A minibinder for the helix and loop surface of a DUF1844 protein

The binder covered a patch of helical surface, rich in aromatic side chains, and a neighboring proline-containing loop on a DUF1844 domain-containing protein from Candidatus Kryptonia. All structures here were computed, so every effect on binding should be read as a prediction and not a measurement.

Target sequence: MKDMSLFEQLVFILYTQGWEQLGKIPNPISGKIEKKLDEAKFTIELLDMLKEKTKGNLTENEMRFLEYSISQLKINYFFEVENERKQKNETTQKNES

Starting binder, 75 residues: SEEEEAREKFSKLLIKVARKAMKALIKEMLKEGLMDEEEAEEMFKRIDETDELREVMEMYMDLIQLAQKRKAEAQ

Co-folded model of the target and the binder:
Amino acid sequence: MKDMSLFEQLVFILYTQGWEQLGKIPNPISGKIEKKLDEAKFTIELLDMLKEKTKGNLTENEMRFLEYSISQLKINYFFEVENERKQKNETTQKNES
Amino acid sequence: SEEEEAREKFSKLLIKVARKAMKALIKEMLKEGLMDEEEAEEMFKRIDETDELREVMEMYMDLIQLAQKRKAEAQ
Repeated sequence: MKDMSLFEQLVFILYTQGWEQLGKIPNPISGKIEKKLDEAKFTIELLDMLKEKTKGNLTENEMRFLEYSISQLKINYFFEVENERKQKNETTQKNES
Repeated sequence: SEEEEAREKFSKLLIKVARKAMKALIKEMLKEGLMDEEEAEEMFKRIDETDELREVMEMYMDLIQLAQKRKAEAQ
């Protein structure tokens, strides 16, 4: 608590929400895993907005954590989008002779 | 102060939520064969013993990375 700024706490909340929306961790209440890629994209956009609005106004630790969080969610978002596209393409290609 | 007390209550809430989330992730990892029962029991104990928000946050972020690493290794 005393080591974490309110900004870091907000980023942590959004980071874990993003991982839930990517279907990589379960919802802590339901225990279920549900992939919600459109919502994950919005969470990433929100973090990008926070980066822009706080530019030049973050501590070094806050900046590093925010950038790490954005990078991790973006990389995994693109992998999940590509996995869905690949699975659809594999189904279509198997039906072609 | 009232403001300081409110922040401490919020921090404790985040810890409670994060603990529950970590336990759910560990249960999922057990189900998928990404963690054995001995490792899971050790992790549950560490989760219950960690009372500082930064430590809980780091533990959860490390657990997420561990889960992704092991899933990639299992292909």

The binder presented its first and third helices to the target. A script chose the edits, and each mutant was built on and compared with the incumbent, the best design up to that point.

The first mutant changed Ala67 to Asn in the binder's third helix, where the alanine had no lasting contact with the target. Predicted engagement intensified, and this mutant became the incumbent. Asn67 made a hydrogen bond to the backbone of target Lys24, in the loop. Its amide probably supplied a polar partner that a methyl group could not.

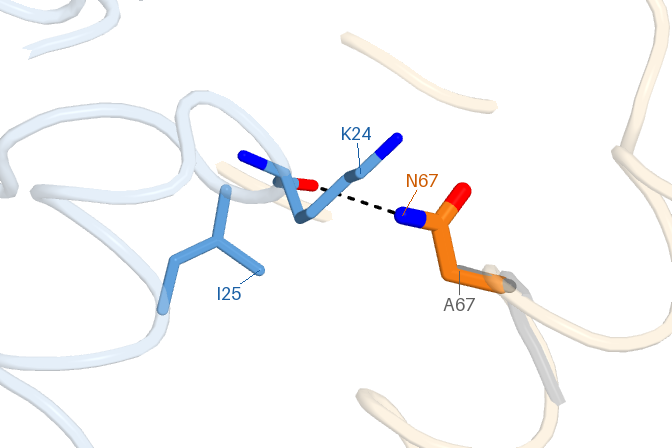
Ala67 to Asn beside target Lys24 and Ile25, with the old side chain gray, the new one orange and target residues blue. Each close-up shows one of several predicted models, with close polar atoms joined by dashes; the text goes by what most predictions agree on, which may be fewer bonds.

Next came Leu14 to Thr in the first helix and Glu55 to Leu in the third. Leu14 had rested against target Gln9 and Ile13, and Glu55 against target Met1. The pair was predicted to lower affinity and was dropped. Thr14 touched target Phe12 instead and Leu55 had no persistent partner, although binder Ser11 gained a hydrogen bond to target Gln9. The shorter, more polar threonine may have covered this surface less well.

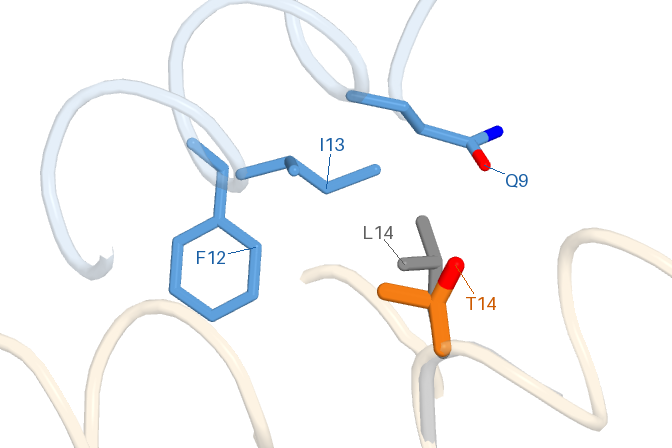
Leu14 to Thr, with target Gln9, Phe12 and Ile13.

Phe10 to Met and Leu25 to Phe altered two first-helix residues, which had lain against target Gln9 and Ile13 and against target Ile25 and Pro26, respectively. Modeled binding deteriorated sharply. Met10 kept only Gln9, while Phe25 kept both partners. New hydrogen bonds ran from binder Ser11 to target Gln9 and from binder Gln68 to target Asn76, but binder Ala21 left target Pro28 and binder Gln65 lost its bond to target Tyr15. The bulkier ring may have shifted the binder's seating.

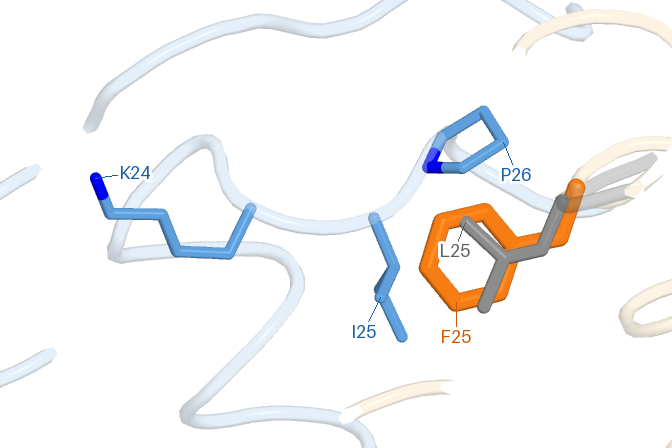
Leu25 to Phe, with target Lys24, Ile25 and Pro26.

Further along that helix, Ala24 to Val was paired with Glu28 to Tyr. The alanine had only grazed target Pro26, and the glutamate had leaned on target Ile33. The mutant was computed to be superior to the incumbent and replaced it. Val24 met target Pro26 and Pro28, and Tyr28 spanned Pro26 and Ile33. Binder Leu14 also gained target Phe12, and binder Lys71 bonded to the backbone of target Lys24. Nonpolar and aromatic groups plausibly suited the proline rings, though neither edit was tested alone.

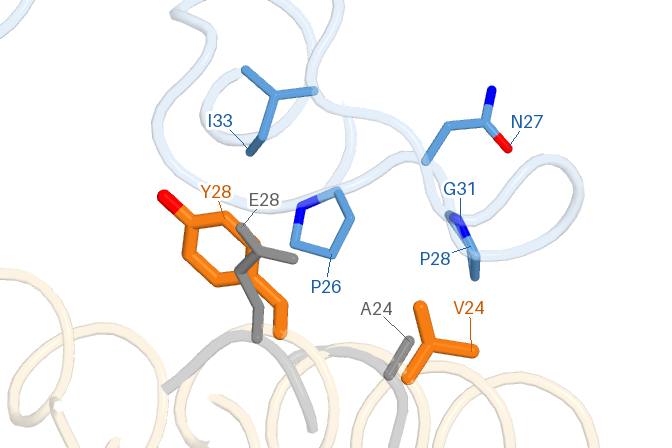
Ala24 to Val and Glu28 to Tyr, with target Pro26, Asn27, Pro28, Gly31 and Ile33.

Leu14 to Ile and Leu53 to Ile followed. Leu14 now touched target Gln9, Phe12 and Ile13, while Leu53, in the third helix, touched target Met4 and Gln9. The edits left predicted binding about as it was and were not kept. Ile14 retained its partners, Ile53 lost Met4, and binder Ser11 bonded to Gln9. Matching leucine's size and nonpolar character was apparently enough.

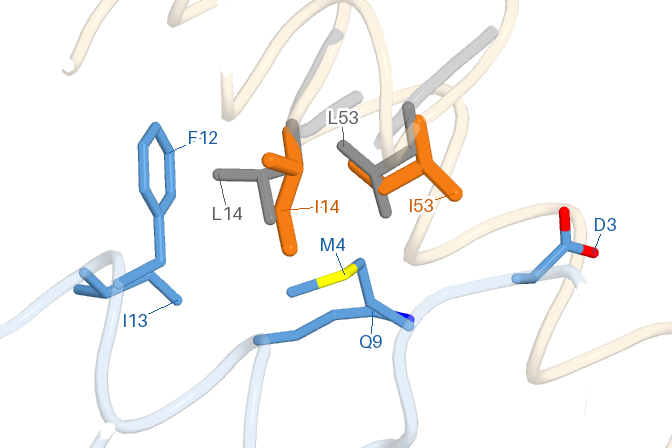
Leu14 to Ile and Leu53 to Ile, with target Asp3, Met4, Gln9, Phe12 and Ile13.

Arg7 to Lys changed a first-helix residue that lay along target Leu6. I would call it neutral for predicted binding, and the incumbent stayed. Lys7 made the same contact, probably because either side chain offers a long hydrocarbon stem.

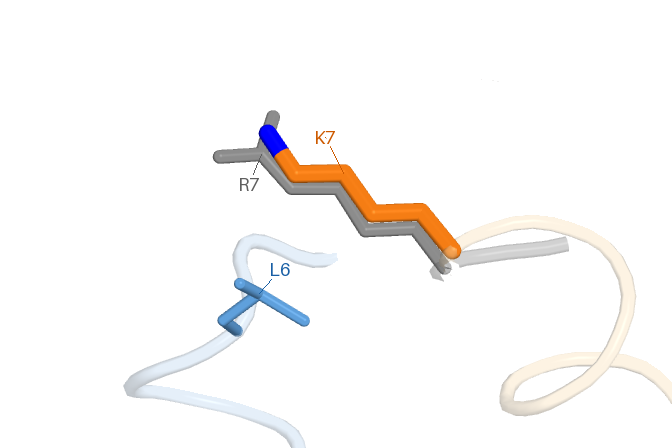
Arg7 to Lys, with target Leu6.

Ser11 to Leu came with Leu53 to Phe. The first-helix serine had brushed target Gln9, and the leucine had sat against target Met4 and Gln9. Expected engagement faded greatly. Leu11 still only brushed Gln9, whereas Phe53 kept its partners and added target Phe12. The contacts did not explain the loss, though crowding by the ring was possible.

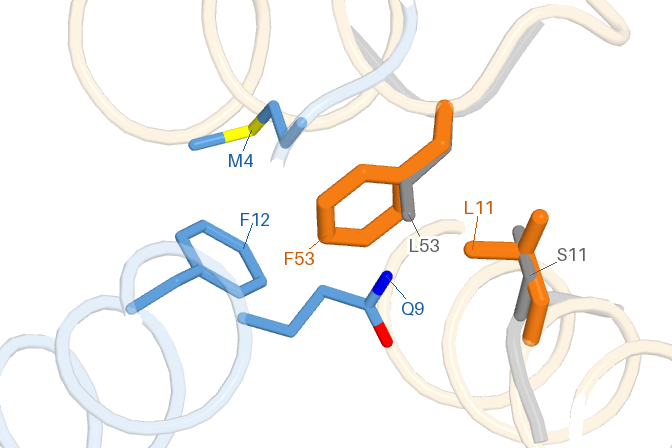
Leu53 to Phe and Ser11 to Leu, with target Met4, Gln9 and Phe12.

Another mutant combined Glu52 to Trp, at a binder loop residue that skimmed target Lys2, with Leu53 to Tyr, beside target Met4 and Gln9. It was predicted to be affinity-lowering. Trp52 found no stable contact, and Tyr53 exchanged Gln9 for target Met1, while binder Ser11 bonded to Gln9. An aromatic ring may have fitted poorly in the leucine's place.

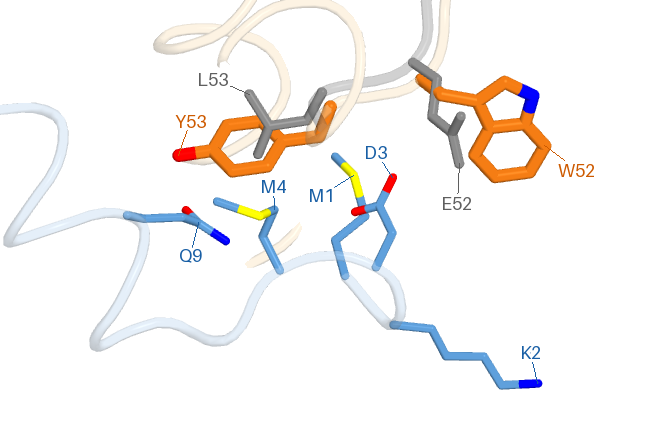
Leu53 to Tyr and Glu52 to Trp, with target Met1, Lys2, Asp3, Met4 and Gln9.

Ala21 to Gln and Leu25 to Val changed first-helix residues resting on target Pro28 and Ile25, respectively. Computed binding fell far below the incumbent's. Both contacts survived and Val25 added target Pro26, yet binder Gln65 lost its bond to target Tyr15. That bond had also vanished in the Phe25 mutant, so the fit against the loop may have affected the third helix too. Neither mutant isolated position 25.

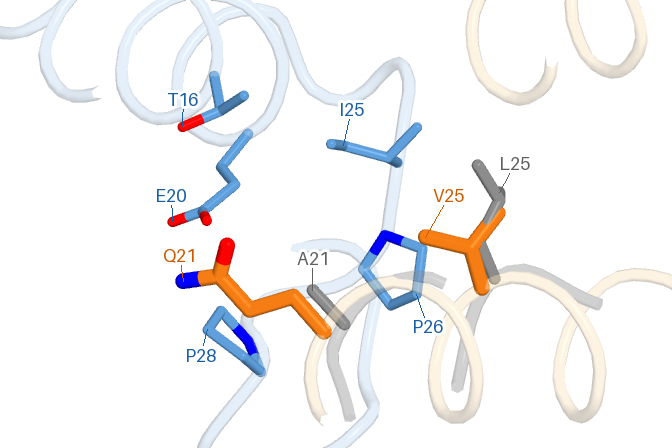
Leu25 to Val and Ala21 to Gln, with target Thr16, Glu20, Ile25, Pro26 and Pro28.

In the third helix, Met61 to Tyr accompanied Lys71 to Tyr. Met61 had nestled among target Phe12, Tyr15, Phe65 and Tyr68, and Lys71 had bonded to the backbone of target Lys24. The mutant was predicted to be far inferior. Tyr61 lost Phe12, and Tyr71 had no regular partner. A flexible methionine probably fitted this aromatic cluster better than a rigid ring, although the edits were not separated.

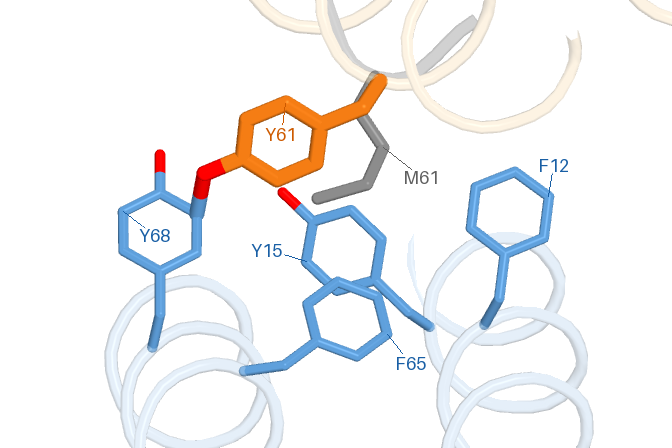
Met61 to Tyr, with target Phe12, Tyr15, Phe65 and Tyr68.

Ser11 to Asn and Leu14 to Trp replaced a serine just within reach of target Gln9 and a leucine covering target Gln9, Phe12 and Ile13. Together they weakened modeled binding. Asn11 bonded to Gln9, but Trp14 retained only Ile13. Binder Phe10 parted from Ile13 and binder Ala18 from Phe12, suggesting that the large indole held the first helix away.

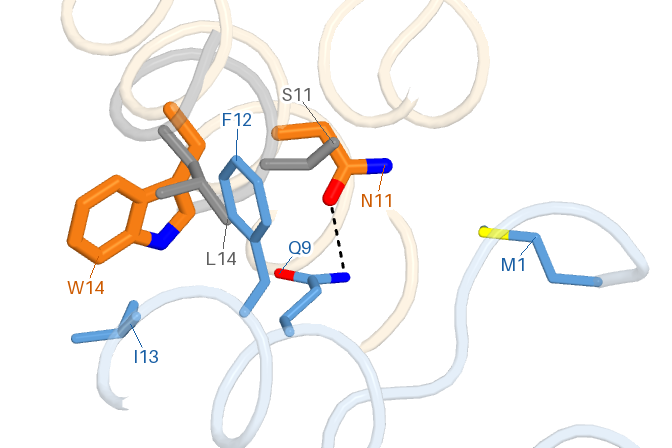
Leu14 to Trp and Ser11 to Asn, with target Met1, Gln9, Phe12 and Ile13.

Leu14 to Asp revisited the site over target Gln9, Phe12 and Ile13, along with Tyr60 to Phe, at a third-helix residue touching target Phe12, Thr16 and Ile25. On prediction, I would call this a heavy loser. Phe60 kept its partners, but Asp14 scarcely reached Gln9, and binder Arg7 and Phe10 lost target Leu6 and Ile13, respectively. A charge on a largely nonpolar patch was the likelier cause, though the missing hydroxyl could have contributed.

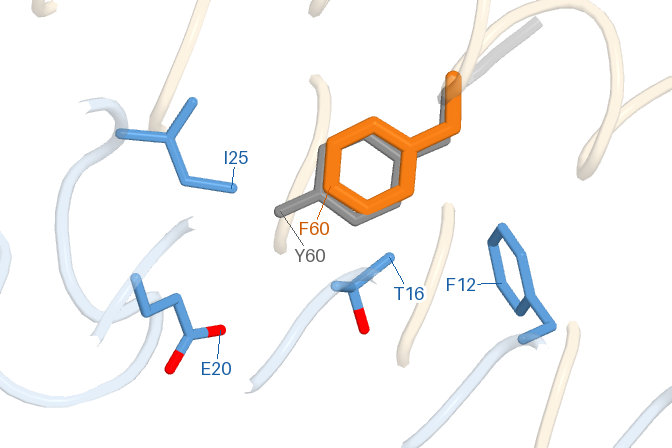
Tyr60 to Phe, with target Phe12, Thr16, Glu20 and Ile25.

Ala18 to Leu and Gln65 to Lys came next. The first-helix alanine had faced target Phe12, and the third-helix glutamine had bonded to target Tyr15. Predicted engagement faded steeply. Leu18 still met Phe12, but Lys65 lost the bond and merely grazed target Tyr68. Binder Phe10, Leu14 and Met57 lost target Ile13, Phe12 and Phe65, respectively. Added bulk at position 18 may have wedged the surfaces apart, compounding the lost bond.

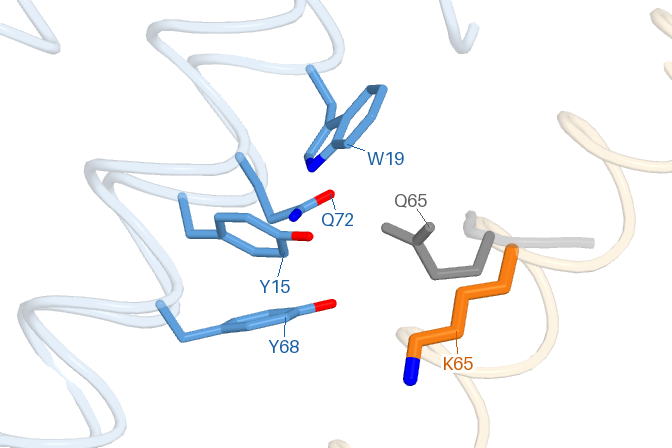
Gln65 to Lys, with target Tyr15, Trp19, Tyr68 and Gln72.

Arg54 to Lys and Gln68 to Leu both lay in the third helix. Arg54 had touched target Met4 and formed a salt bridge with target Glu8, while Gln68 had lain against target Trp19 and Lys24. The pair was computed to preserve affinity and was not adopted. Only the salt bridge disappeared. It may have been worth little, or the nonpolar leucine against Trp19 may have offset its loss.

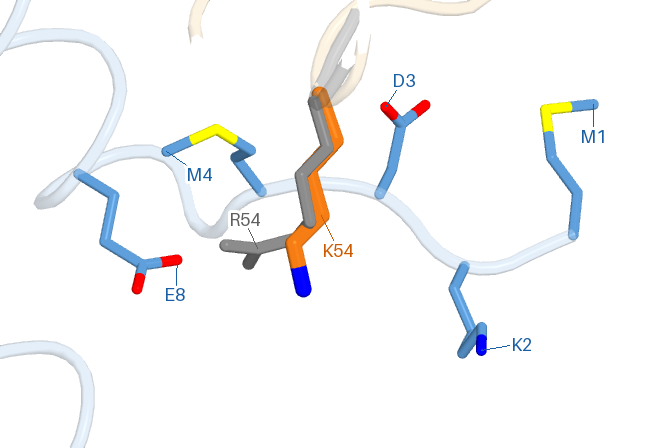
Arg54 to Lys, with target Met1, Lys2, Asp3, Met4 and Glu8.

Met57 to Ala and Lys71 to Ala shortened two third-helix side chains. Met57 had reached target Met4, Phe12 and Phe65, and Lys71 had bonded to the backbone of target Lys24. Modeled binding improved, making this the incumbent. Ala57 kept Met4 and Phe12, while Ala71 lost its contact. The contacts offered no explanation for the gain. Relief of crowding was conceivable, but neither edit could be credited alone.

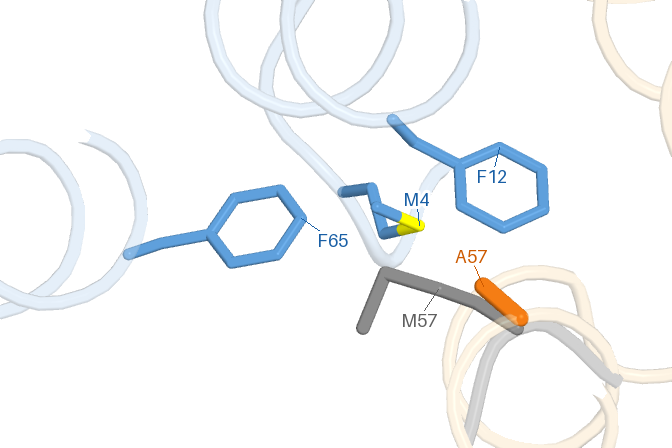
Met57 to Ala, with target Met4, Phe12 and Phe65.

Leu14 to Ala, on its own, trimmed the side chain covering target Gln9, Phe12 and Ile13. The mutant was predicted to be inferior to the incumbent. Ala14 held none of those contacts. Together with the threonine, isoleucine, tryptophan and aspartate mutants, this suggested that the site needed a medium-sized aliphatic group.

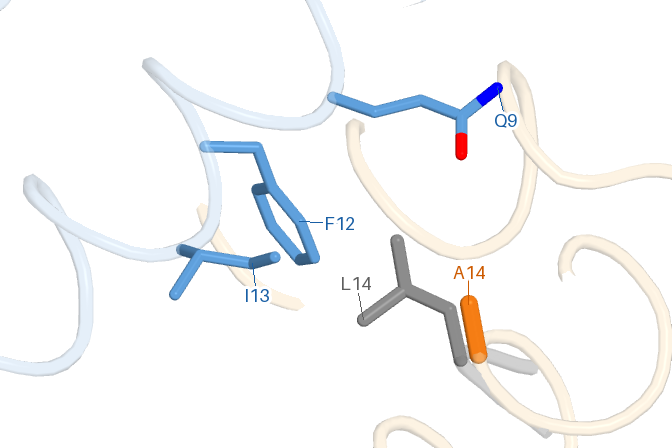
Leu14 to Ala, with target Gln9, Phe12 and Ile13.

Ala18 to Asn and Leu53 to Asn replaced residues touching target Phe12 and target Met4 and Gln9, respectively. The edits weakened expected binding. Asn18 stayed on Phe12, and Asn53 kept Met4, trading Gln9 for a backbone hydrogen bond with target Asp3. Binder Phe10 moved from target Ile13 to Gln9 and binder Ser11 bonded to Gln9, but binder Leu14 lost Phe12, as in the Leu18 mutant. The new polar contacts probably did not repay the disturbed nonpolar packing.

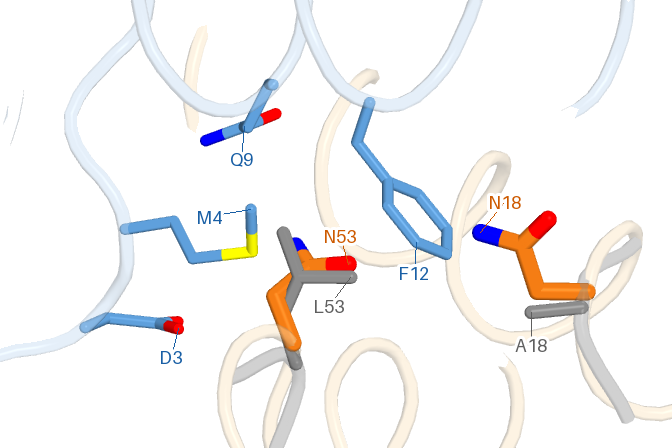
Leu53 to Asn and Ala18 to Asn, with target Asp3, Met4, Gln9 and Phe12.

The best design carried Ala67 to Asn, Ala24 to Val, Glu28 to Tyr, Met57 to Ala and Lys71 to Ala. It was predicted to bind far better than the start, and its interface was modeled with confidence.

Final binder: SEEEEAREKFSKLLIKVARKAMKVLIKYMLKEGLMDEEEAEEMFKRIDETDELREVAEMYMDLIQLNQKRAAEAQ

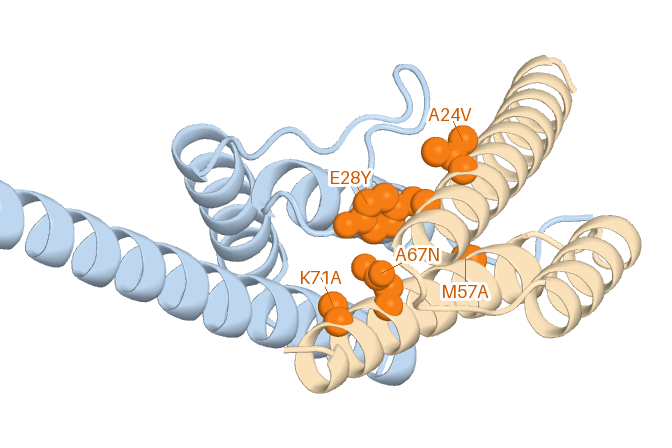
The final complex, with the target pale blue, the binder pale orange and side chains that differ from the start as orange spheres.

The predictions favored close nonpolar coverage of target Phe12 and its neighbors. On the binder, that meant leucine or isoleucine at positions 14 and 53, alanine at 18 and 57, the original Tyr60, and a flexible Met61 among the target's aromatic rings. Against the target's loop, they favored keeping binder Ala21 and Leu25 and placing Val24 and Tyr28 over target Pro26, Pro28 and Ile33. The favored polar groups were binder Asn67, bonded to the backbone of target Lys24, and binder Gln65, bonded to target Tyr15. Binder Ile64, against target Trp19 and Ile25, was never varied, while positions 7, 54 and 68 tolerated the edits tried.

The predictions argued against aromatic or polar side chains at binder positions 14 and 53, shrinking 14, enlarging 18, and a ring at 61. Most of these preferences rested on paired edits, with Asn67 and Leu14 the best supported. An extra contact or hydrogen bond was no guarantee of better predicted binding, especially when existing packing was lost.